The target is a hemerythrin-like domain-containing protein from a Phycisphaeraceae bacterium.

Target sequence: MTDFKHDAIVRHEALIPFSRDHYVGLVQARHLIQAANADAGARRKALTDFVNAWDADIAEHFYDEERLLMQLMGTDDQQRLFDEHEQLMQFADHAFEMQHQDDPDPQIVRQIGQCLKQHIRWEERDLFTRLQKQLSATVLGKLQHKTQAIEASRNRS

Starting binder: MTIEEIKEVFDELLEKAEKSADSRLSRRIIEDIKELYTNGGKSNLFILFRLAYRLAKYANDGELYKIFSEYGDKFLPKLLKDYKDFNR

Structure prediction before any mutation:
Amino acid sequence: MTDFKHDAIVRHEALIPFSRDHYVGLVQARHLIQAANADAGARRKALTDFVNAWDADIAEHFYDEERLLMQLMGTDDQQRLFDEHEQLMQFADHAFEMQHQDDPDPQIVRQIGQCLKQHIRWEERDLFTRLQKQLSATVLGKLQHKTQAIEASRNRS
Amino acid sequence: MTIEEIKEVFDELLEKAEKSADSRLSRRIIEDIKELYTNGGKSNLFILFRLAYRLAKYANDGELYKIFSEYGDKFLPKLLKDYKDFNR
């Protein structure tokens, strides 16, 4: 668990659209972790909901981070983002198959939820906090125009 | 893989994807690759590889997806280290 407090830190406008996307992911992570302690039907439903959120929102969110943010971070952060996004893509593929099983393995359901939660926490509490402090106002302004345009153009239908 | 070989795979992937792309995300990725390629994508070769990796998955091209999915373990750390334009 990270012990960072976010009370005194306001998220820069350029990053707010990404933080809004993270809410979708945190809801899914919580439901997966809770379903791992519940029956097989609950686990299948949590997996289906995660697959649907992945297809509708999370995959595109990861793409947007890679396209817009990866060039703004150092090589260690680039590698971690790449690795964790790839792991979650593999978990999404696995979840797609598991949703059809009679009794999806509760340990794997929990692992998917924990991995998603930990990744989002790293971005919110560590990566984004450092990016908004390190990037110039000019770079943040350019990023803000791009992230606002992406959020405005998204169709949730 | 050399940089030139990677670029040749990019060209092949883009050609196949333009013929078969049927989702909003795949079409977005195609346009973003074209923009980066035109506007100085060499300085962001790491980012171009990531976009090609995503496009191979969403264009449902299993052969190219296998090539790009193995990239992270074999080539990405070396690519980041060996290419001055990427590390400037």

All structures and binding effects here, however believable, are computed rather than measured.

## Design 1: R24E, R28E

In the starting binder, our first parent, Arg24 and Arg28 both form salt bridges to target Glu60, and Arg28 also reaches Asp64 and Tyr63. Reversing both charges is computed to be strongly unfavorable. No reliable complex emerges, probably because the glutamates would face an acidic patch.

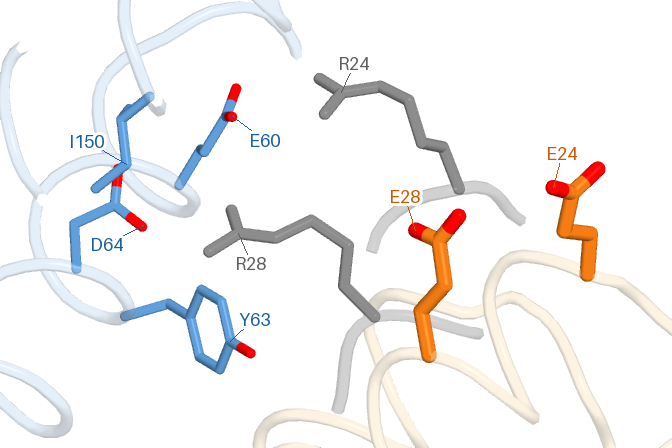
R24E and R28E near target Glu60, Tyr63 and Asp64, with old side chains gray, new ones orange and target residues blue. Each close-up shows one of several predicted models, with close polar atoms joined by dashes; only those that persist from model to model count as bonds in the text.

## Design 2: R28K, Y53F, R54Y, Y83F

Besides Arg28, this changes Tyr53, which touches target Glu86 and Met89, Arg54, which touches target Glu66 and Met89, and Tyr83, which has no lasting contact. The calculation favors the set, making it the parent.

Lys28 keeps both salt bridges, while Phe53 loses a hydrogen bond to target Glu86. Tyr54 packs against target Phe62, Tyr63, Glu66 and Met89 and hydrogen-bonds to Glu66. Phe83 meets target Met70, Gln71 and Gln78. The added aromatic packing plausibly helps, though no mutation is tested alone.

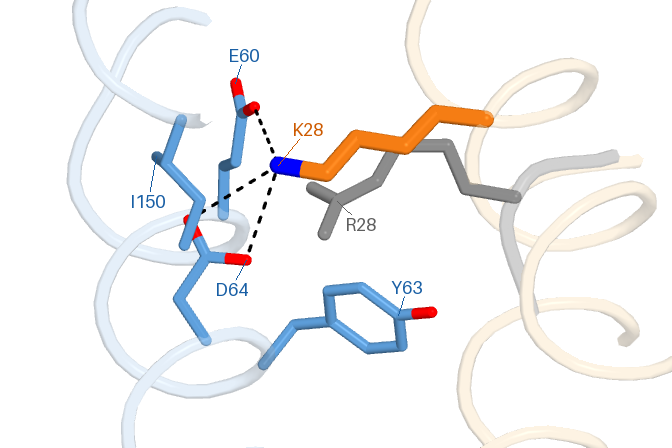
R28K beside target Glu60, Tyr63 and Asp64.

## Design 3: K28S, R50N, K84N

Lys28 pairs with target Glu60 and Asp64, Arg50 pairs with target Glu66 and Glu86, and Lys84 touches target Thr75 and Gln79. The combination is strongly disfavored by the calculation, and the binder's placement becomes uncertain. Removing three positive charges may weaken attraction to this acidic surface, but the costs need not be equal.

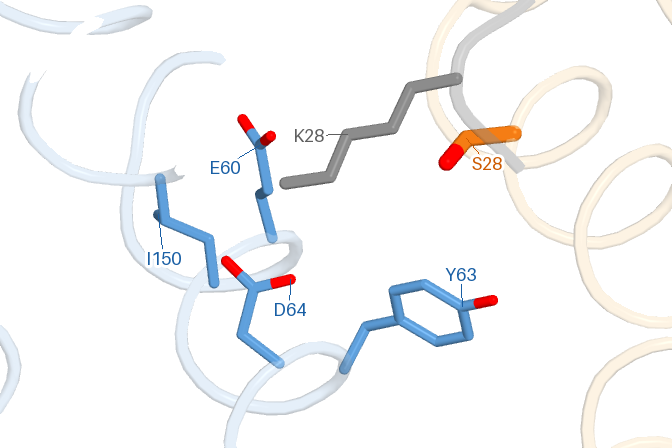
K28S near target Glu60, Tyr63 and Asp64.

## Design 4: L51M, K84N

Leu51 rests against target Tyr63 and Arg67, and Lys84 hydrogen-bonds to target Gln79. This pair is computed to be favorable and is carried forward. Met51 keeps the Tyr63 contact, while Asn84 only grazes target Thr75 and Gln78. The contacts don't explain the gain, but K84N now looks an unlikely cause of design 3's result.

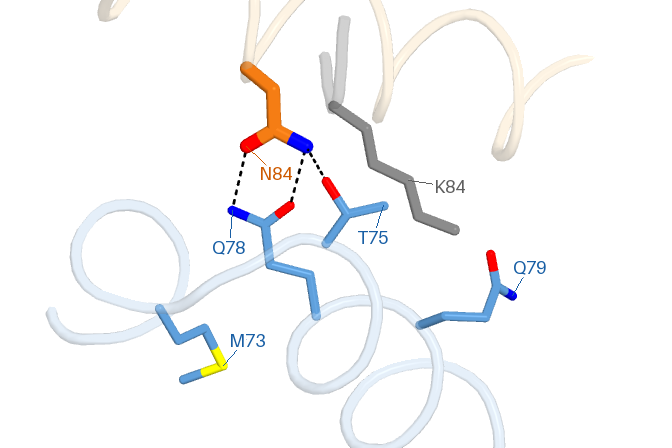
K84N near target Thr75, Gln78 and Gln79.

## Design 5: T2D, S43D

Thr2 and Ser43 sit in binder loops without steady target contacts. The calculation is essentially indifferent to these mutations, so the parent stays. Neither aspartate engages the target, which presumably leaves their charges little to act on.

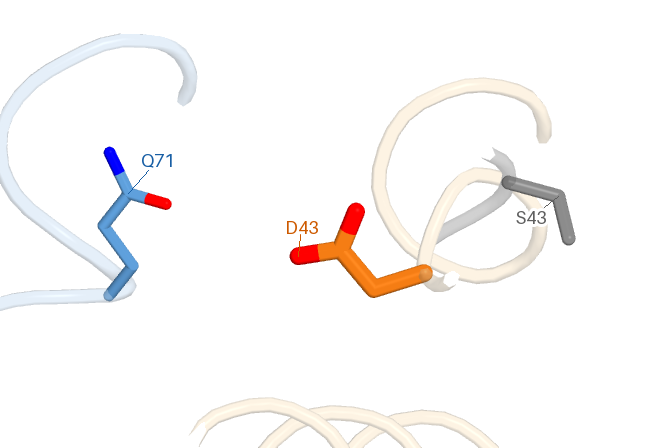
S43D with target Gln71.

## Design 6: V9K, L45T, I67L

Val9, Leu45 and Ile67 lie in binder helices 1, 3 and 4, none holding a target contact. The trio is favored by the calculation and becomes the parent.

The replacements make no steady contacts either. Elsewhere, binder Met51 picks up target Arg67, and binder Tyr65 packs on target Met89 and hydrogen-bonds to Asp93. A small adjustment of the helices could be responsible.

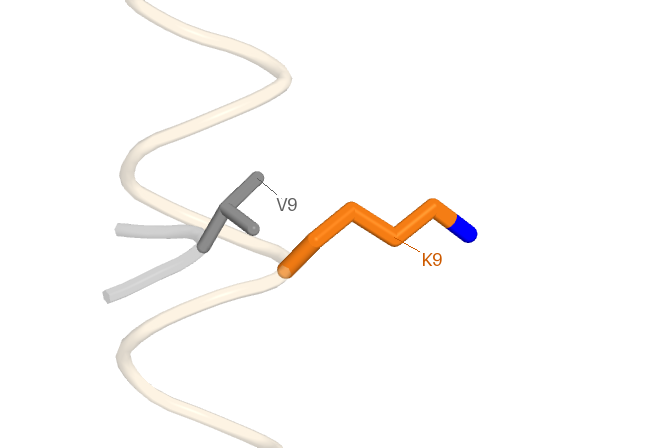
V9K, with no target residue near enough to show.

## Design 7: R24H, F53R, Y58R

Arg24 pairs with target Glu60, Phe53 lies against target Glu86 and Met89, and Tyr58 touches target Trp54 and Ala59. The result is computed to be highly unfavorable.

His24 makes only a hydrogen bond to Glu60. Arg53 and Arg58 form salt bridges to target Glu86 and Asp55, but the old ring contacts disappear. The new ion pairs apparently cannot repay the lost packing and Arg24 salt bridge.

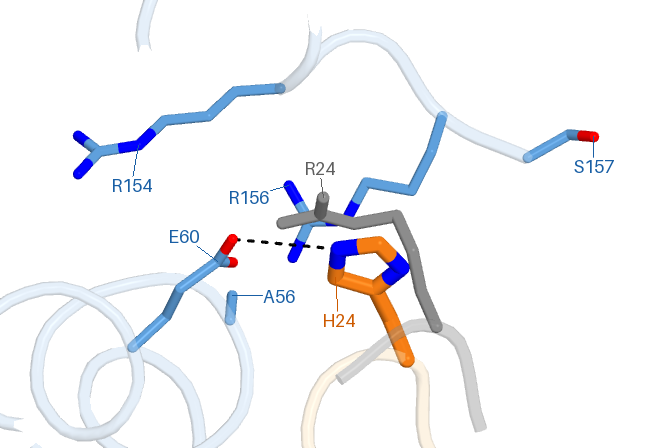
R24H near target Glu60, Arg154 and Ser157.

## Design 8: K28H, F46Y, R50E

Lys28 bridges target Glu60 and Asp64, Phe46 packs against target Met70 and Phe82, and Arg50 bridges target Glu66 and Glu86. The calculation heavily disfavors this design and finds no dependable binding mode. Histidine is mostly uncharged at neutral pH, and Glu50 would face two carboxylates, so electrostatics is a likely cause. The effect of Tyr46's hydroxyl can't be separated out.

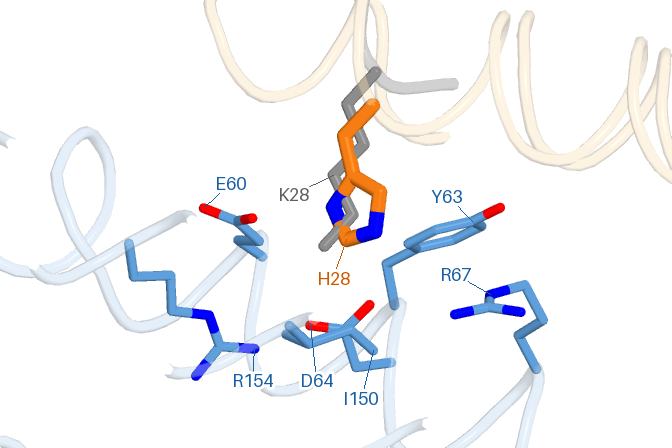
K28H near target Glu60, Asp64 and Arg67.

## Design 9: D32V, L76W, F83T

Asp32 hydrogen-bonds to target Tyr63 and pairs with Arg67. Leu76 touches target Gln79 and Phe82, and Phe83 touches target Met70, Gln71 and Gln78. Together the mutations are computed to be very unfavorable, leaving no trustworthy complex. Valine cannot make Asp32's polar interactions, tryptophan may crowd its site, and threonine offers much less surface than phenylalanine.

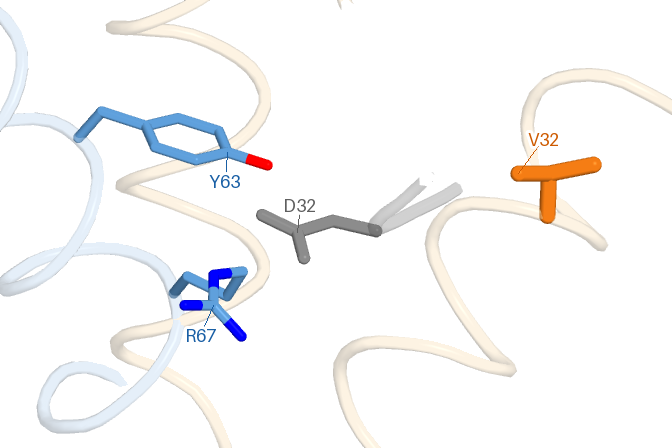
D32V, overlaid on the parent's pose, beside target Tyr63 and Arg67.

## Design 10: T2D, F10L, G41D

Thr2 and Gly41 are in binder loops and Phe10 is in helix 1, all without steady target contacts. These mutations are computed to be favorable, giving a new parent.

None creates a direct contact. Binder Tyr58 gains a hydrogen bond to target Asp55, while binder Ser69 loses one to target Glu86, which hardly explains the result. An indirect effect on the fold is possible.

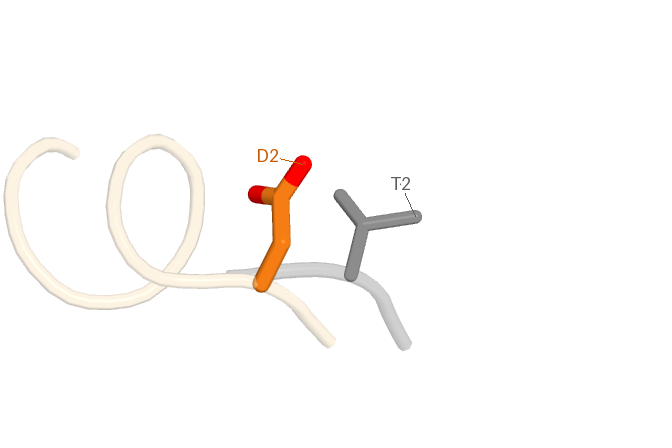
T2D, with the old binder overlaid on the new pose and no target residue close enough to draw.

## Design 11: K57Y, L76V, L80S

Lys57 packs on target Met89 and pairs with Asp93, Leu76 touches target Gln79 and Phe82, and Leu80 touches target Gln78. The calculation disfavors the set by a wide margin.

Tyr57 hydrogen-bonds to target Trp54 and Asp93, but binder Tyr58 and Tyr65 lose their hydrogen bonds. Val76 keeps only Phe82, and Ser80 turns to target Thr75. Losing the salt bridge and shrinking two leucines probably outweighs the new contacts.

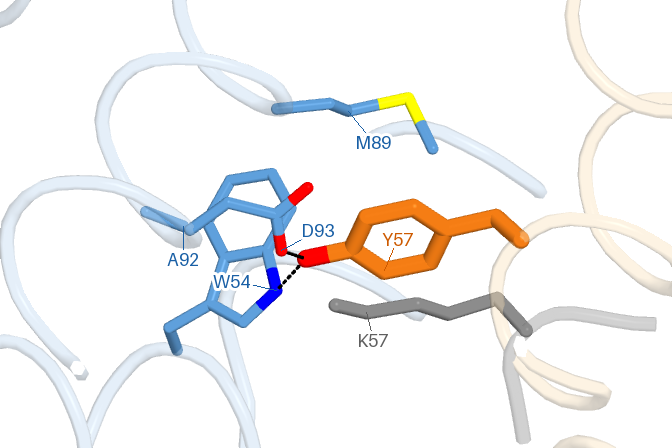
K57Y near target Trp54, Met89 and Asp93.

## Design 12: K28R, F53V

Lys28 rests on target Tyr63 while bridging Glu60 and Asp64, and Phe53 covers target Glu86 and Met89. The pair is computed to be unfavorable. Arg28 retains both salt bridges but leaves Tyr63, and Val53 scarcely reaches either partner. With the charge preserved, reduced packing is the likelier explanation.

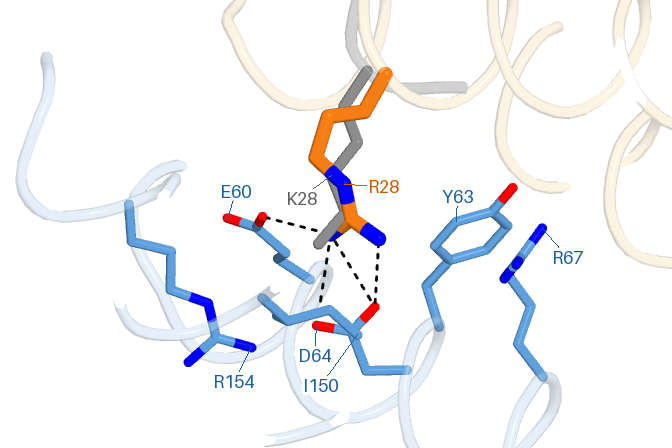
K28R near target Glu60, Tyr63 and Asp64.

## Design 13: R50N, Y58L

Arg50 bridges target Glu66 and Glu86 and touches Phe82, while Tyr58 hydrogen-bonds to target Trp54 and Asp55. This design is computed to be about neutral, and the parent is kept.

Asn50 hydrogen-bonds to Glu66, and Leu58 has no steady partner. Binder Phe49 and Phe53 now pack against target Phe82, perhaps compensating. Neither Arg50 nor Tyr58 seems essential, which points toward K28S as the main liability in design 3.

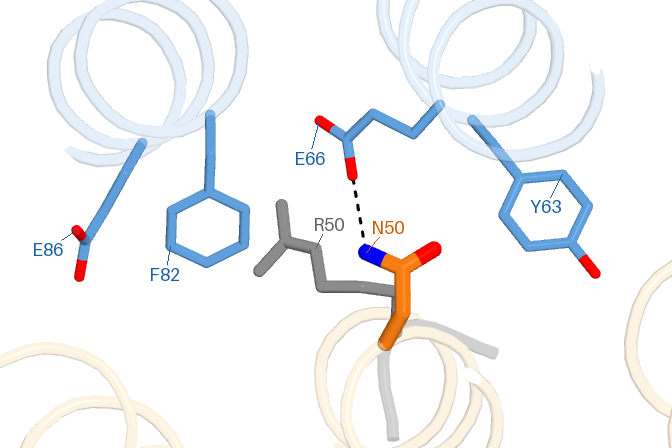
R50N among target Glu66, Phe82 and Glu86.

## Design 14: Y54R, Y65R, L76Y

Tyr54 sits among target Phe62, Tyr63, Glu66 and Met89. Tyr65 touches target Met89 and Asp93, and Leu76 touches target Gln79 and Phe82. The trio is strongly disfavored by the calculation.

Arg54 forms a salt bridge with Glu66 but loses Phe62 and Tyr63. Arg65 only brushes Asp93, while Tyr76 keeps leucine's partners. As design 2 suggested, position 54 seems better served by a ring than a charge.

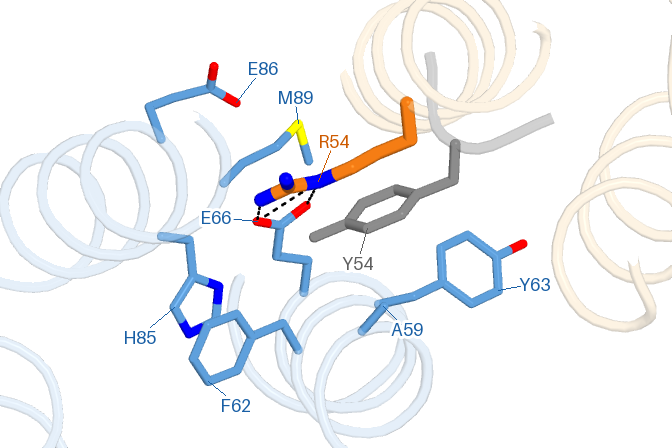
Y54R near target Phe62, Tyr63, Glu66 and Met89.

## Design 15: I29S, Y54N

Ile29 and Tyr54 both pack against target Tyr63, with Tyr54 also covering Phe62, Glu66 and Met89. Replacing them is computed to be markedly unfavorable, and the pose is no longer well defined. Two small polar residues probably leave this largely nonpolar patch poorly covered.

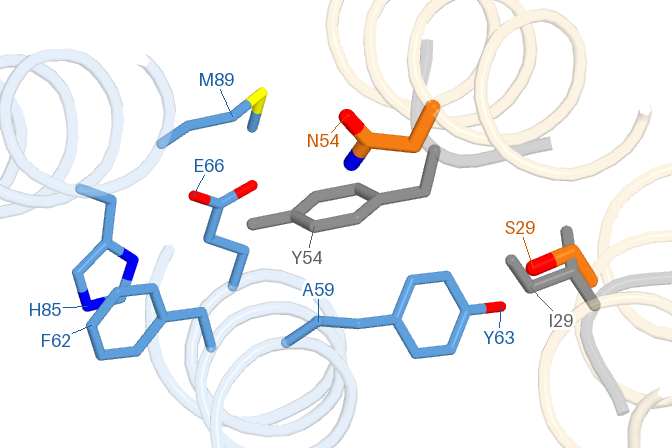
I29S and Y54N near target Phe62, Tyr63 and Met89.

## Design 16: Y58H, F83Y, N84D

Tyr58 touches target Trp54, Asp55 and Ala59, Phe83 packs on target Met70 and Gln71, and Asn84 hydrogen-bonds to target Gln78. The calculation strongly disfavors these mutations.

His58 and Asp84 make only marginal contacts, and Tyr83 loses Met70. Since design 13 tolerated losing Tyr58, suspicion falls more on the added hydroxyl and charge in helix 4.

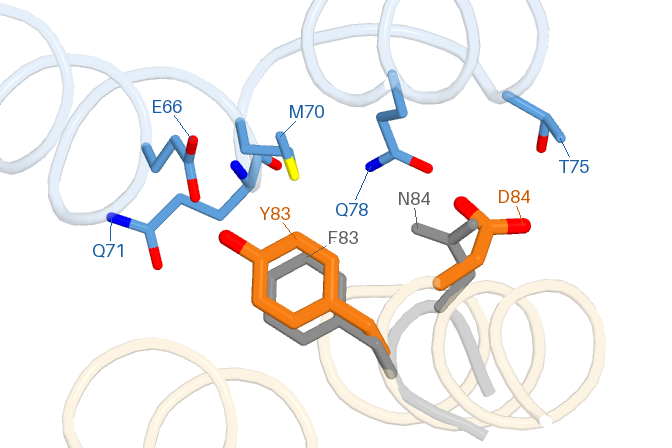
F83Y and N84D near target Met70, Gln71 and Gln78.

## Design 17: L80F, N84V

Leu80 packs against target Gln78, and Asn84 hydrogen-bonds to it. This pair is disfavored by the calculation. Phe80 adds target Gln79 and Val84 touches target Thr75, but the hydrogen bond goes, and binder residues 24, 51 and 53 each lose a packing contact. Extra nonpolar bulk at this polar edge may shift the binder.

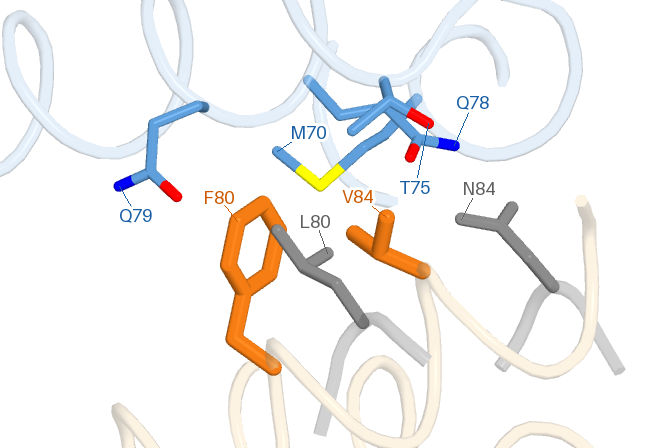
L80F and N84V near target Thr75, Gln78 and Gln79.

## Design 18: I29N, I47K, Y58L, L76V

Ile29 packs on target Tyr63, and Ile47 lightly touches target Glu66 and Arg67. Tyr58 contacts target Trp54, Asp55 and Ala59, and Leu76 contacts target Gln79 and Phe82. The set is computed to be strongly unfavorable, with no credible docking arrangement. Y58L was tolerated earlier, so the other three are likelier causes, echoing the polar residue 29 of design 15 and the Val76 of design 11.

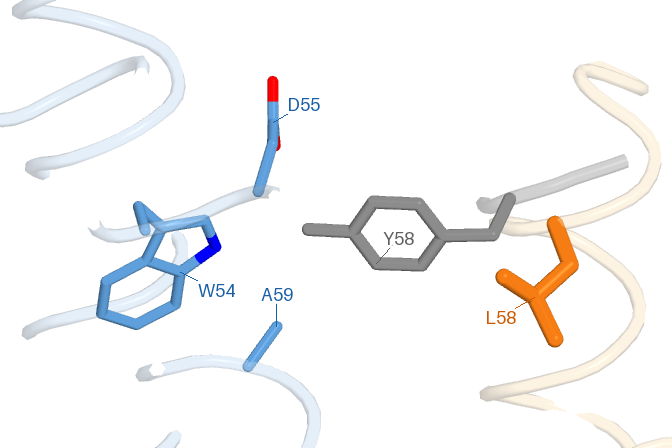
Y58L, overlaid on the parent's pose, near target Trp54, Asp55 and Ala59.

## What the predictions favor

Design 10 is the best overall, combining the mutations from designs 2, 4, 6 and 10. It is computed to be far more favorable than the start, with a confidently modelled interface.

Final binder: MDIEEIKEKLDELLEKAEKSADSRLSRKIIEDIKELYTNGDKSNTFILFRMAFYLAKYANDGELYKLFSEYGDKFLPKLLKDFNDFNR

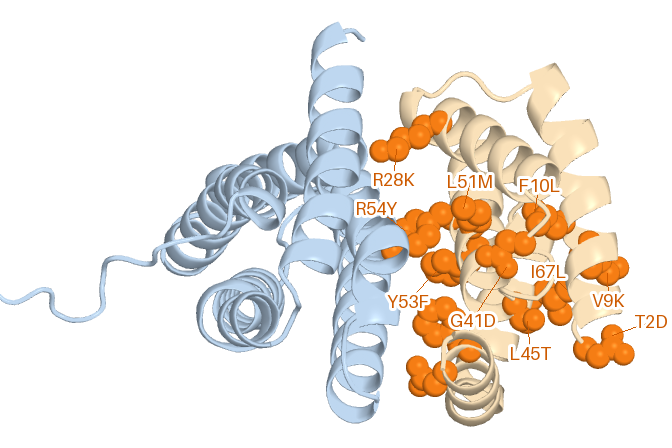
The final complex, with the target pale blue, the binder pale orange and side chains changed from the start as orange spheres.

Most mutations came in groups, so individual preferences are inferences. On binder helix 2, the predictions favor positive residues at 24 and 28 facing the target's Glu60/Asp64 patch, nonpolar Ile29 on target Tyr63, and Asp32 opposite target Arg67.

On helix 3, they favor aromatic packing: Tyr54 against target Phe62, Tyr63 and Met89, Phe53 on Met89, and Phe46 on Met70 and Phe82. Binder Met51 and Lys57 add contacts to target Tyr63 and Asp93, respectively, while Arg50 and Tyr58 appear replaceable in some combinations. On helix 4, they favor Tyr65 at target Met89 and Asp93, leucines at 76 and 80, Phe83 on target Met70, and a neutral polar residue at 84.

Avoid placing acids opposite the target's carboxylates, shrinking the main packing residues, or trading their rings for salt bridges.